Nanobody mutations at a helical surface of an AraC family ligand binding domain

The binder covers a mostly helical surface of an AraC family ligand binding domain-containing protein from Paraburkholderia tropica. Leucines and a valine lie there among polar and charged residues, with a short loop between the helical stretches. The binder is a 120-residue nanobody, numbered sequentially rather than by an antibody scheme. All structures and outcomes here come from computation, not experiment.

Target sequence: PTRREPVMAHLRLPPADGIIEWHRHTWGQIACPRVGSIRVSAPGMMWIVPLWRAVWIPPGIDHQVVMLGHVEFHALYIEPGASPLPSDACSVIEVSDLMRVLTGSLAASTQASPRHRQLAMQLLLEEIRG

Starting binder: QVQLQESGGGLVQPGGSLRLSCAASGSDFSPTLVGWYRQDPGKGRELVALILDVFDIYYAGSVKGRFTISRDNAKNTVYLEMSSLKPEDTAVYYCNAHRLGDDGEIDKFWGQGTQVTVSS

Modelled complex:
């Protein structure tokens, strides 16, 4: 993600029971299942994340993601300066229907114009904040 | 200032059809995300269908294949074509629009709602 593209969304289709090993990066991440559940671990903490829930992982925080069986999830990558969430702690997010739809739209890159894409990104950030 | 007006609700028998309209008024209507929500008394609003642009449309599972959302930008109107209506579709239907305001903030608009009643 960048200051001009502050939210990037990617659909991840990992192998069943696969593991994304411990790592960190300079952008924030929301892990948002659309099929199945994932286990997200960070130092001193762990979550089971089902459908309609997501976990916010701040920039620079070590984390691991374990697929619990067959899983499909969206990874949202958020520019640190654009984050609507605290920079110092992971947290659980309730995923609204609108958030889920906007995430899918951005991941599929189906917006007709830059202005439509800007609206989708800004509305998604507002929806995450709650 | 943008205002939303729903119309097309009413009483219909099971298996019937209705067409809801959401007309927007205002000289500065720019690209918008428009959705239809419905609400039973005492419950929260459920997203039924959403349109961002011609390729970016969502339907709730309970209405997929029966409802069609479309927009006519020349008339600033969004439609919800409802067919094969069931008693469980009975609700107040609300139109909702989101757009980027001149200040870069999201402007949100709701209509007043239109009642759809499906009963024999």
């Amino acid at each position: 993600p960048t200051r001009r593209e502050p939210v990037m969304a990617h659909l991840r289709l990992p192998p069943a029971d696969g593991i994304i090993e411990w790592h960190r990066h300079t952008w924030g991440q929301i892990a948002c299942p659309r099929v199945g559940s994932i286990r997200v671990s960070a130092p001193g903490m762990m979550w089971i994340v089902p459908l309609w829930r997501a976990v916010w992982i701040p920039p620079g925080i070590d984390h691991q993601v374990v697929m619990l069986g067959h899983v499909e999830f969206h990874a949202l990558y958020i520019e640190p300066g654009a984050s609507p969430l605290p920079s110092d702690a992971c947290s659980v997010i309730e995923v609204s229907d609108l958030m889920r739809v906007l995430t899918g739209s951005l991941a599929a890159s189906t917006q007709a114009s830059p202005r439509h894409r800007q609206l989708a990104m800004q509305l998604l950030l507002e929806e995450i904040r709650g | 200032q943008v205002q939303l007006q729903e119309s097309g609700g009413g009483l219909v028998q099971p298996g019937g059809s209705l067409r809801l309209s959401c007309a927007a008024s205002g000289s500065d209507f720019s690209p918008t995300l428009v959705g239809w929500y419905r609400q039973d008394p005492g419950k929260g609003r459920e997203l039924v269908a959403l349109i961002l642009d011609v390729f970016d449309i969502y339907y709730a599972g309970s209405v997929k294949g029966r409802f069609t959302i479309s927009r006519d930008n020349a008339k600033n109107t969004v439609y919800l074509e409802m067919s094969s209506l069931k008693p469980e579709d009975t609700a107040v239907y609300y139109c909702n629009a989101h757009r980027l305001g001149d200040d870069g903030e999201i402007d949100k608009f709701w209509g007043q709602g239109t009642q759809v009643t499906v009963s024999s």

Mutations always refer to the binder. Each variant is built on and compared with the reference, the best design so far, which at first is the starting binder.

Y58->Q + R99->T + I106->L alters CDR2 and CDR3. Binder Y58 rests on target V101, R99 grazes target L119, and I106 lies against target Q122 and E126. The combination seems to hurt predicted binding badly. The model cannot place this variant reliably, so there are no new contacts to interpret, and no single mutation can be blamed.

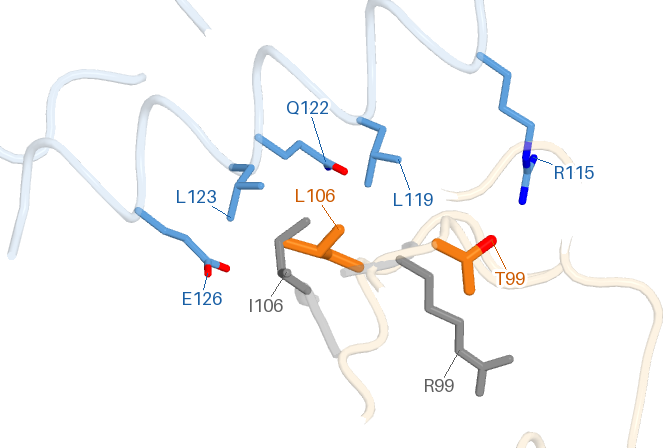
I106->L and R99->T near target L119, Q122 and E126, with old side chains gray, new ones orange and target residues blue. Throughout, dashed lines are the polar contacts of just the one model drawn; the description keeps to bonds found in a majority of the models.

D53->Y replaces a CDR2 aspartate that touches target A112 and H116 and hydrogen-bonds to the A112 backbone. In this variant, the binder's modelled hold is weaker. Tyrosine reaches the same residues without the hydrogen bond, while binder L52 loses its packing against target H116 and binder D56 its bond to target T110. The bulky ring may unsettle CDR2 against the target loop.

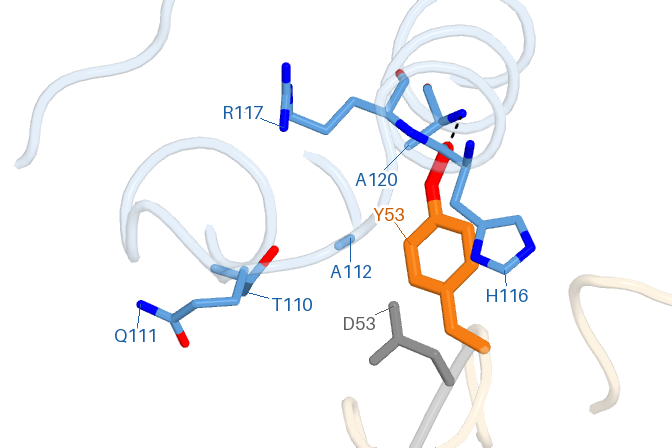
D53->Y beside target T110, A112 and H116.

L100->I changes a CDR3 leucine that sits against target Q118, L119 and Q122. If it is introduced, the forecast for binding is essentially no change, and the reference stays. Isoleucine covers the same residues, presumably because it is similarly sized and nonpolar. The salt bridge from binder K108 to target E126 disappears without an evident net cost.

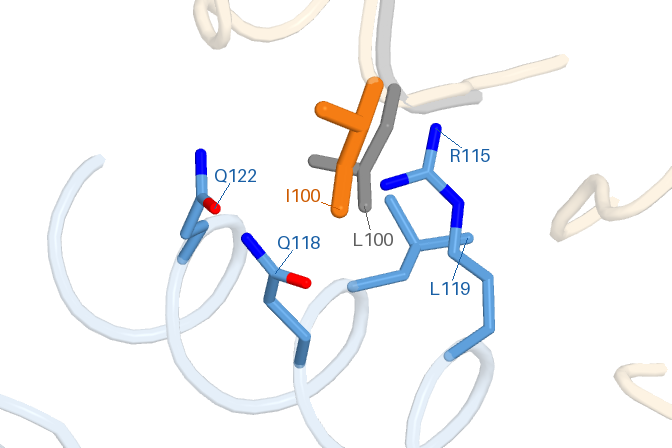
L100->I beside target Q118, L119 and Q122.

P31->N replaces a CDR1 proline that contacts target R115 and H116. It leaves the predicted hold tighter, and the variant becomes the reference. Asparagine only brushes target H116 and L119, but binder D53 gains a hydrogen bond to target H116. The benefit may be indirect, with the removal of proline's rigid ring letting neighboring loops settle.

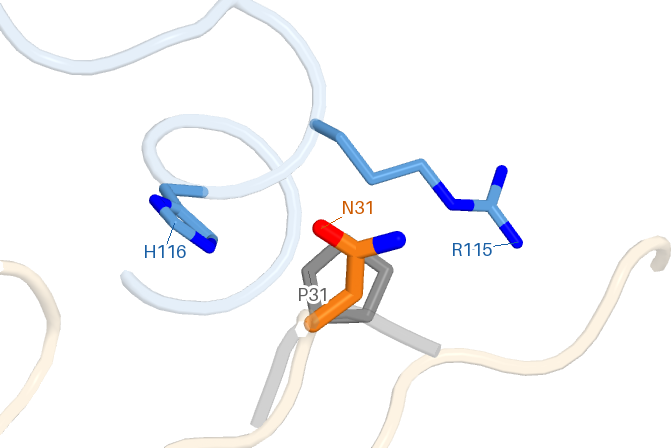
P31->N beside target R115 and H116.

V54->D + H98->Y + G104->N spans CDR2 and CDR3. Binder V54 has no lasting target contact, H98 touches target L123, and G104 skims target Q122. What the set does is boost computed binding, and all three mutations carry forward. Binder Y98 now spans target L98 and L123, N104 hydrogen-bonds to target Q118, and D54 remains unengaged. Target H116 trades its bond to binder D53 for bonds to the backbone of binder S30 and L52. Binder L33 gains target L119, while binder L50 leaves target L98. Better coverage of the leucines plausibly helps, though no mutation is tested alone.

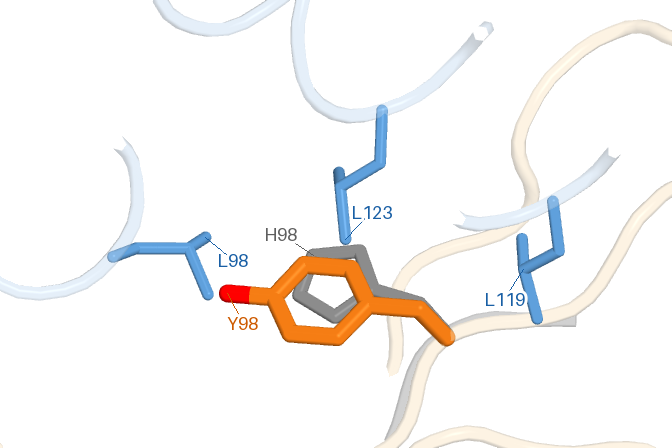
H98->Y beside target L98, L119 and L123.

D53->S + R99->H + L100->F starts from binder D53 against target A112 and H116, and R99 just reaching target L119. Binder L100 covers target Q118, L119 and Q122, its backbone bonded to target R115. The computed verdict is a loss. Serine makes only faint contact, and histidine stays peripheral. Phenylalanine adds packing against target R115, but the backbone bond goes, as does binder N104's bond to target Q118. Extra ring surface may not repay the lost polar contacts.

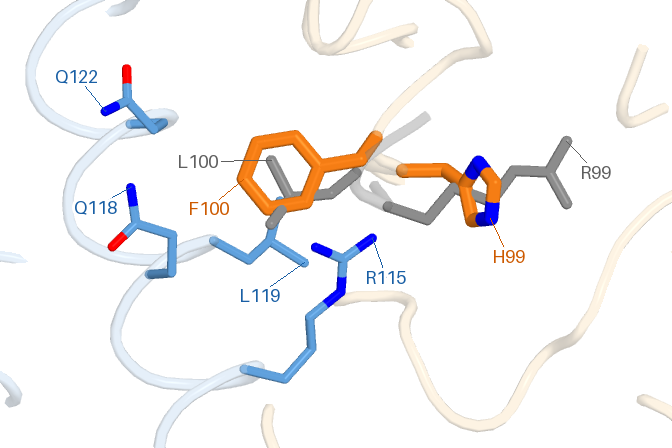
L100->F and R99->H near target R115, Q118, L119 and Q122.

L33->W + Y58->W enlarges a CDR1 residue lying on target L119 and a CDR2 residue lying on target V101. The pair seems to hurt predicted binding. Binder W33 reaches target L102, H116, L119, A120 and L123, and W58 adds target D97. However, the binder's backbone bonds to target H116 vanish, and binder L100 leaves target Q122. The large rings may displace their neighbors, so broader contact need not mean a better fit.

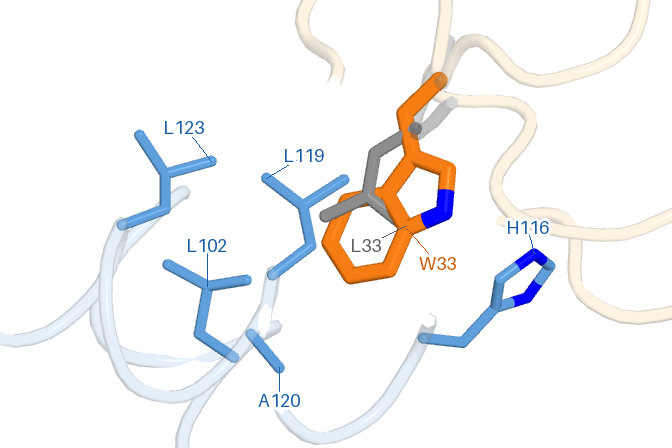
L33->W among target L102, H116, L119, A120 and L123.

N31->D + D56->T + N104->D involves every CDR. Binder N31 lightly touches target R115, H116 and L119, while D56 and N104 hydrogen-bond to target S105 and Q118, respectively. In this variant, the expected hold is weaker. Binder D104 forms a salt bridge with target R115, but T56 disengages and D31 only grazes target L119. Target H116 exchanges its bonds to the binder backbone for one to binder D53. The new charge pair apparently cannot offset the losses.

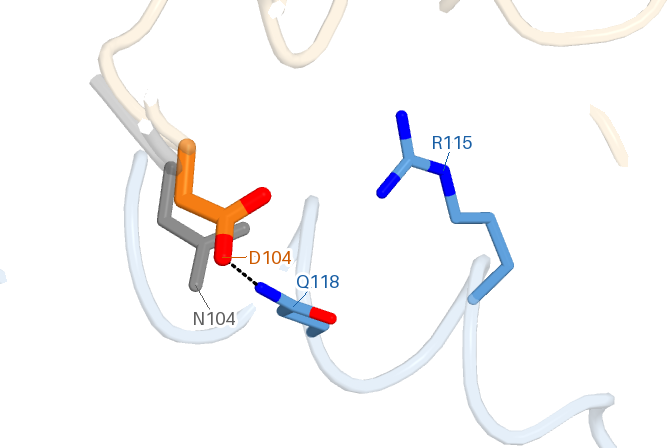
N104->D beside target R115 and Q118.

L52->Y + I106->V changes a CDR2 leucine whose backbone bonds to target H116 and a CDR3 isoleucine lying along target Q122, L123 and E126. If both are introduced, the prediction is an improvement, and this becomes the reference. Binder Y52 lies against target H116 and L119, while V106 adds target L119 and a backbone hydrogen bond to target E126. Binder D56 now touches target Q111 and hydrogen-bonds to target H116 and the A112 backbone, although binder S30, L33 and D53 lose contacts. The ring may fill space while the smaller valine lets CDR3 draw closer, but their contributions cannot be separated.

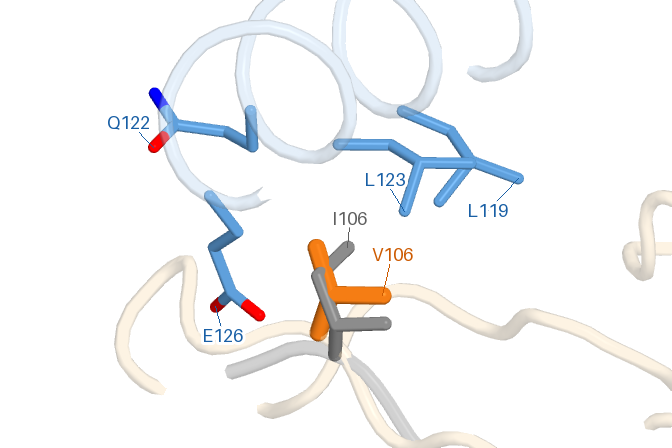
I106->V beside target L119, Q122, L123 and E126.

T32->S trims a CDR1 residue with no persistent target contact. It leaves the modelled hold about as it was and is not kept. Serine also stays off the target, which probably explains the result. A few contacts elsewhere lapse, including binder V106's backbone bond to target E126, suggesting that this bond is dispensable.

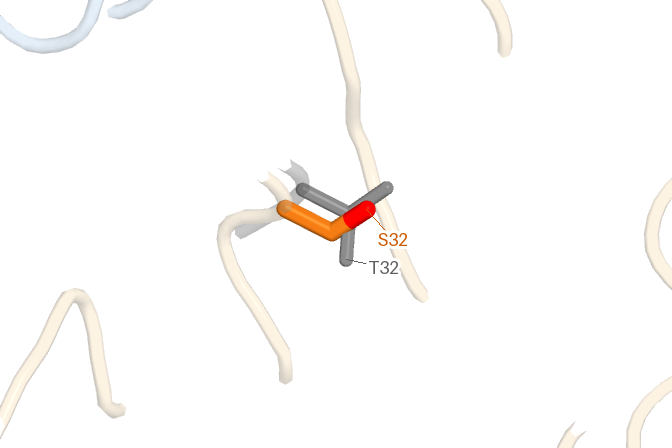
T32->S, with no target residue close enough to be drawn.

L100->Q puts an amide where the CDR3 leucine meets target Q118, L119 and Q122. Its effect is to reduce predicted binding. Glutamine hydrogen-bonds to target Q122 but gives up the packing, and binder D56 loses its contact with target Q111 and its bond to target A112. Since isoleucine is tolerated here, a nonpolar fit seems worth more than an added hydrogen bond.

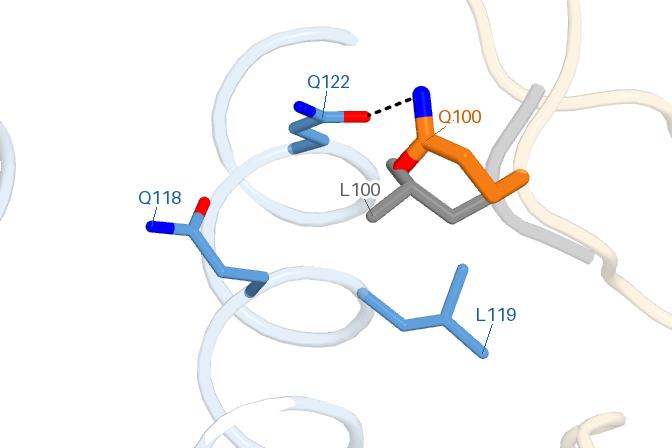
L100->Q beside target Q118, L119 and Q122.

D56->L + Y58->D + K108->Y replaces the aspartate bonded to target A112 and H116, the tyrosine on target V101, and the CDR3 lysine paired with target E126. The computed verdict is a large loss. Binder L56 retains only packing against target H116, and Y108 rests on target L123 with no salt bridge. Binder D58 still touches target V101 and pairs with target R100. That gain probably cannot cover the polar contacts lost across the site, including the backbone bond from binder framework residue L47 to target D97.

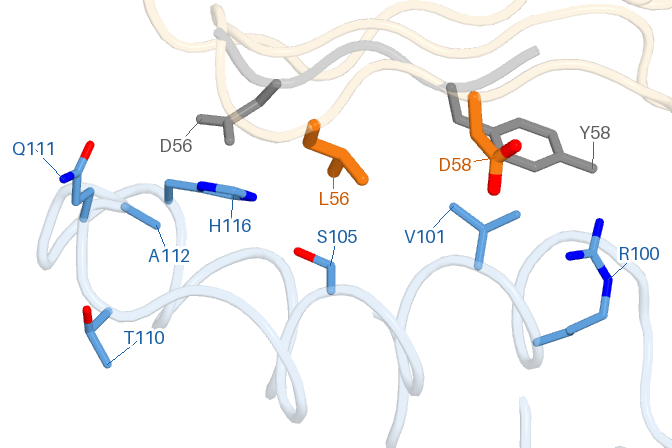
D56->L and Y58->D near target R100, V101, A112 and H116.

Y52->T + D56->Y alters the CDR2 ring on target H116 and L119 and the aspartate engaging target Q111, A112 and H116. Together they seem to hurt modelled binding. Binder T52 scarcely reaches target S105, and Y56 lies against target G104 and S105. Both positions thus leave target H116, a likely cause of the decline even though binder D53 gains a bond to it.

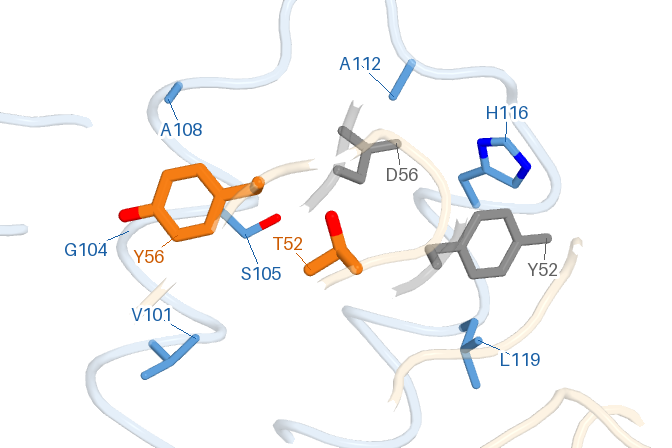
D56->Y and Y52->T near target G104, S105, H116 and L119.

Y52->W + N104->G changes the same ring on target H116 and L119, along with a CDR3 asparagine now touching target Q122. In this variant, the predicted hold is about unchanged, so the reference stands. Tryptophan keeps tyrosine's partners, while glycine makes only glancing contact with target Q122. Binder D56 lets go of target Q111 and its bond to target A112, but stays bonded to target H116. Either aromatic ring appears to serve, and the asparagine may contribute little here.

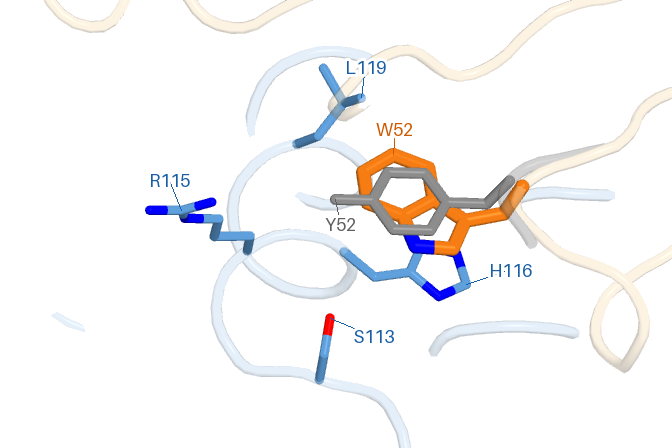
Y52->W beside target H116 and L119.

Y58->F + L100->I + K108->A changes the tyrosine on target V101, the leucine on target Q118, L119 and Q122, and the lysine paired with target E126. If these are introduced, binding is expected to suffer. Binder F58 keeps target V101, I100 loses target Q118, and A108 falls out of contact. Binder N104 gains hydrogen bonds, while binder L47 and D56 lose contacts. The missing salt bridge may contribute, but it also lapses harmlessly with L100->I alone, so the cost may be cumulative.

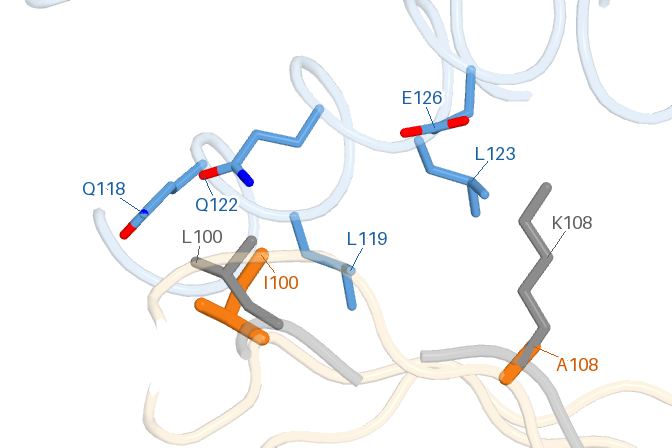
L100->I and K108->A near target Q118, L119, Q122 and E126.

The best design overall carries P31->N + L52->Y + V54->D + H98->Y + G104->N + I106->V. Its predicted binding is far better than the starting binder's, and its modelled interface is moderately confident.

Final binder: QVQLQESGGGLVQPGGSLRLSCAASGSDFSNTLVGWYRQDPGKGRELVALIYDDFDIYYAGSVKGRFTISRDNAKNTVYLEMSSLKPEDTAVYYCNAYRLGDDNEVDKFWGQGTQVTVSS

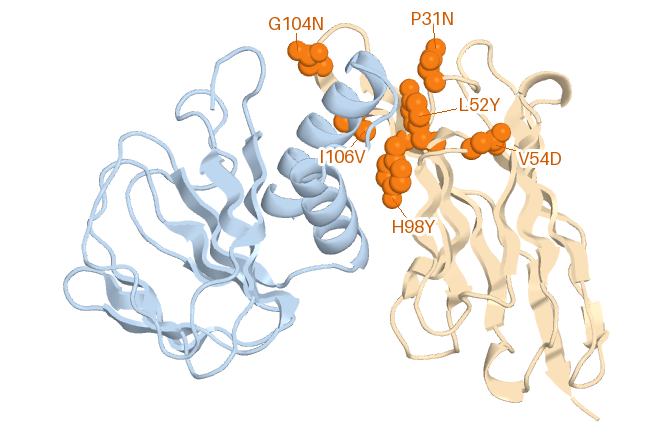
The whole final complex, with the target pale blue, the binder pale orange and side chains that differ from the start as orange spheres.

The predictions favor a binder that covers the target's helices with well-fitted hydrophobic side chains. In CDR3, that means tyrosine at 98 over target L98 and L123, leucine or possibly isoleucine at 100 against target Q118, L119 and Q122, and a compact valine at 106. In CDR2, it means an aromatic ring at 52 over target H116 and L119, with tyrosine retained at 58 on target V101.

Around this core, the predictions favor binder D56 bonded to target H116, asparagine over proline at binder position 31, and, less certainly, binder K108 paired with target E126. They disfavor tyrosine at binder position 53 and glutamine at 100. On the weaker evidence of combined mutations, they also disfavor paired tryptophans at 33 and 58, a nonaromatic polar residue at 52 or 58, and replacing the aspartate at 56.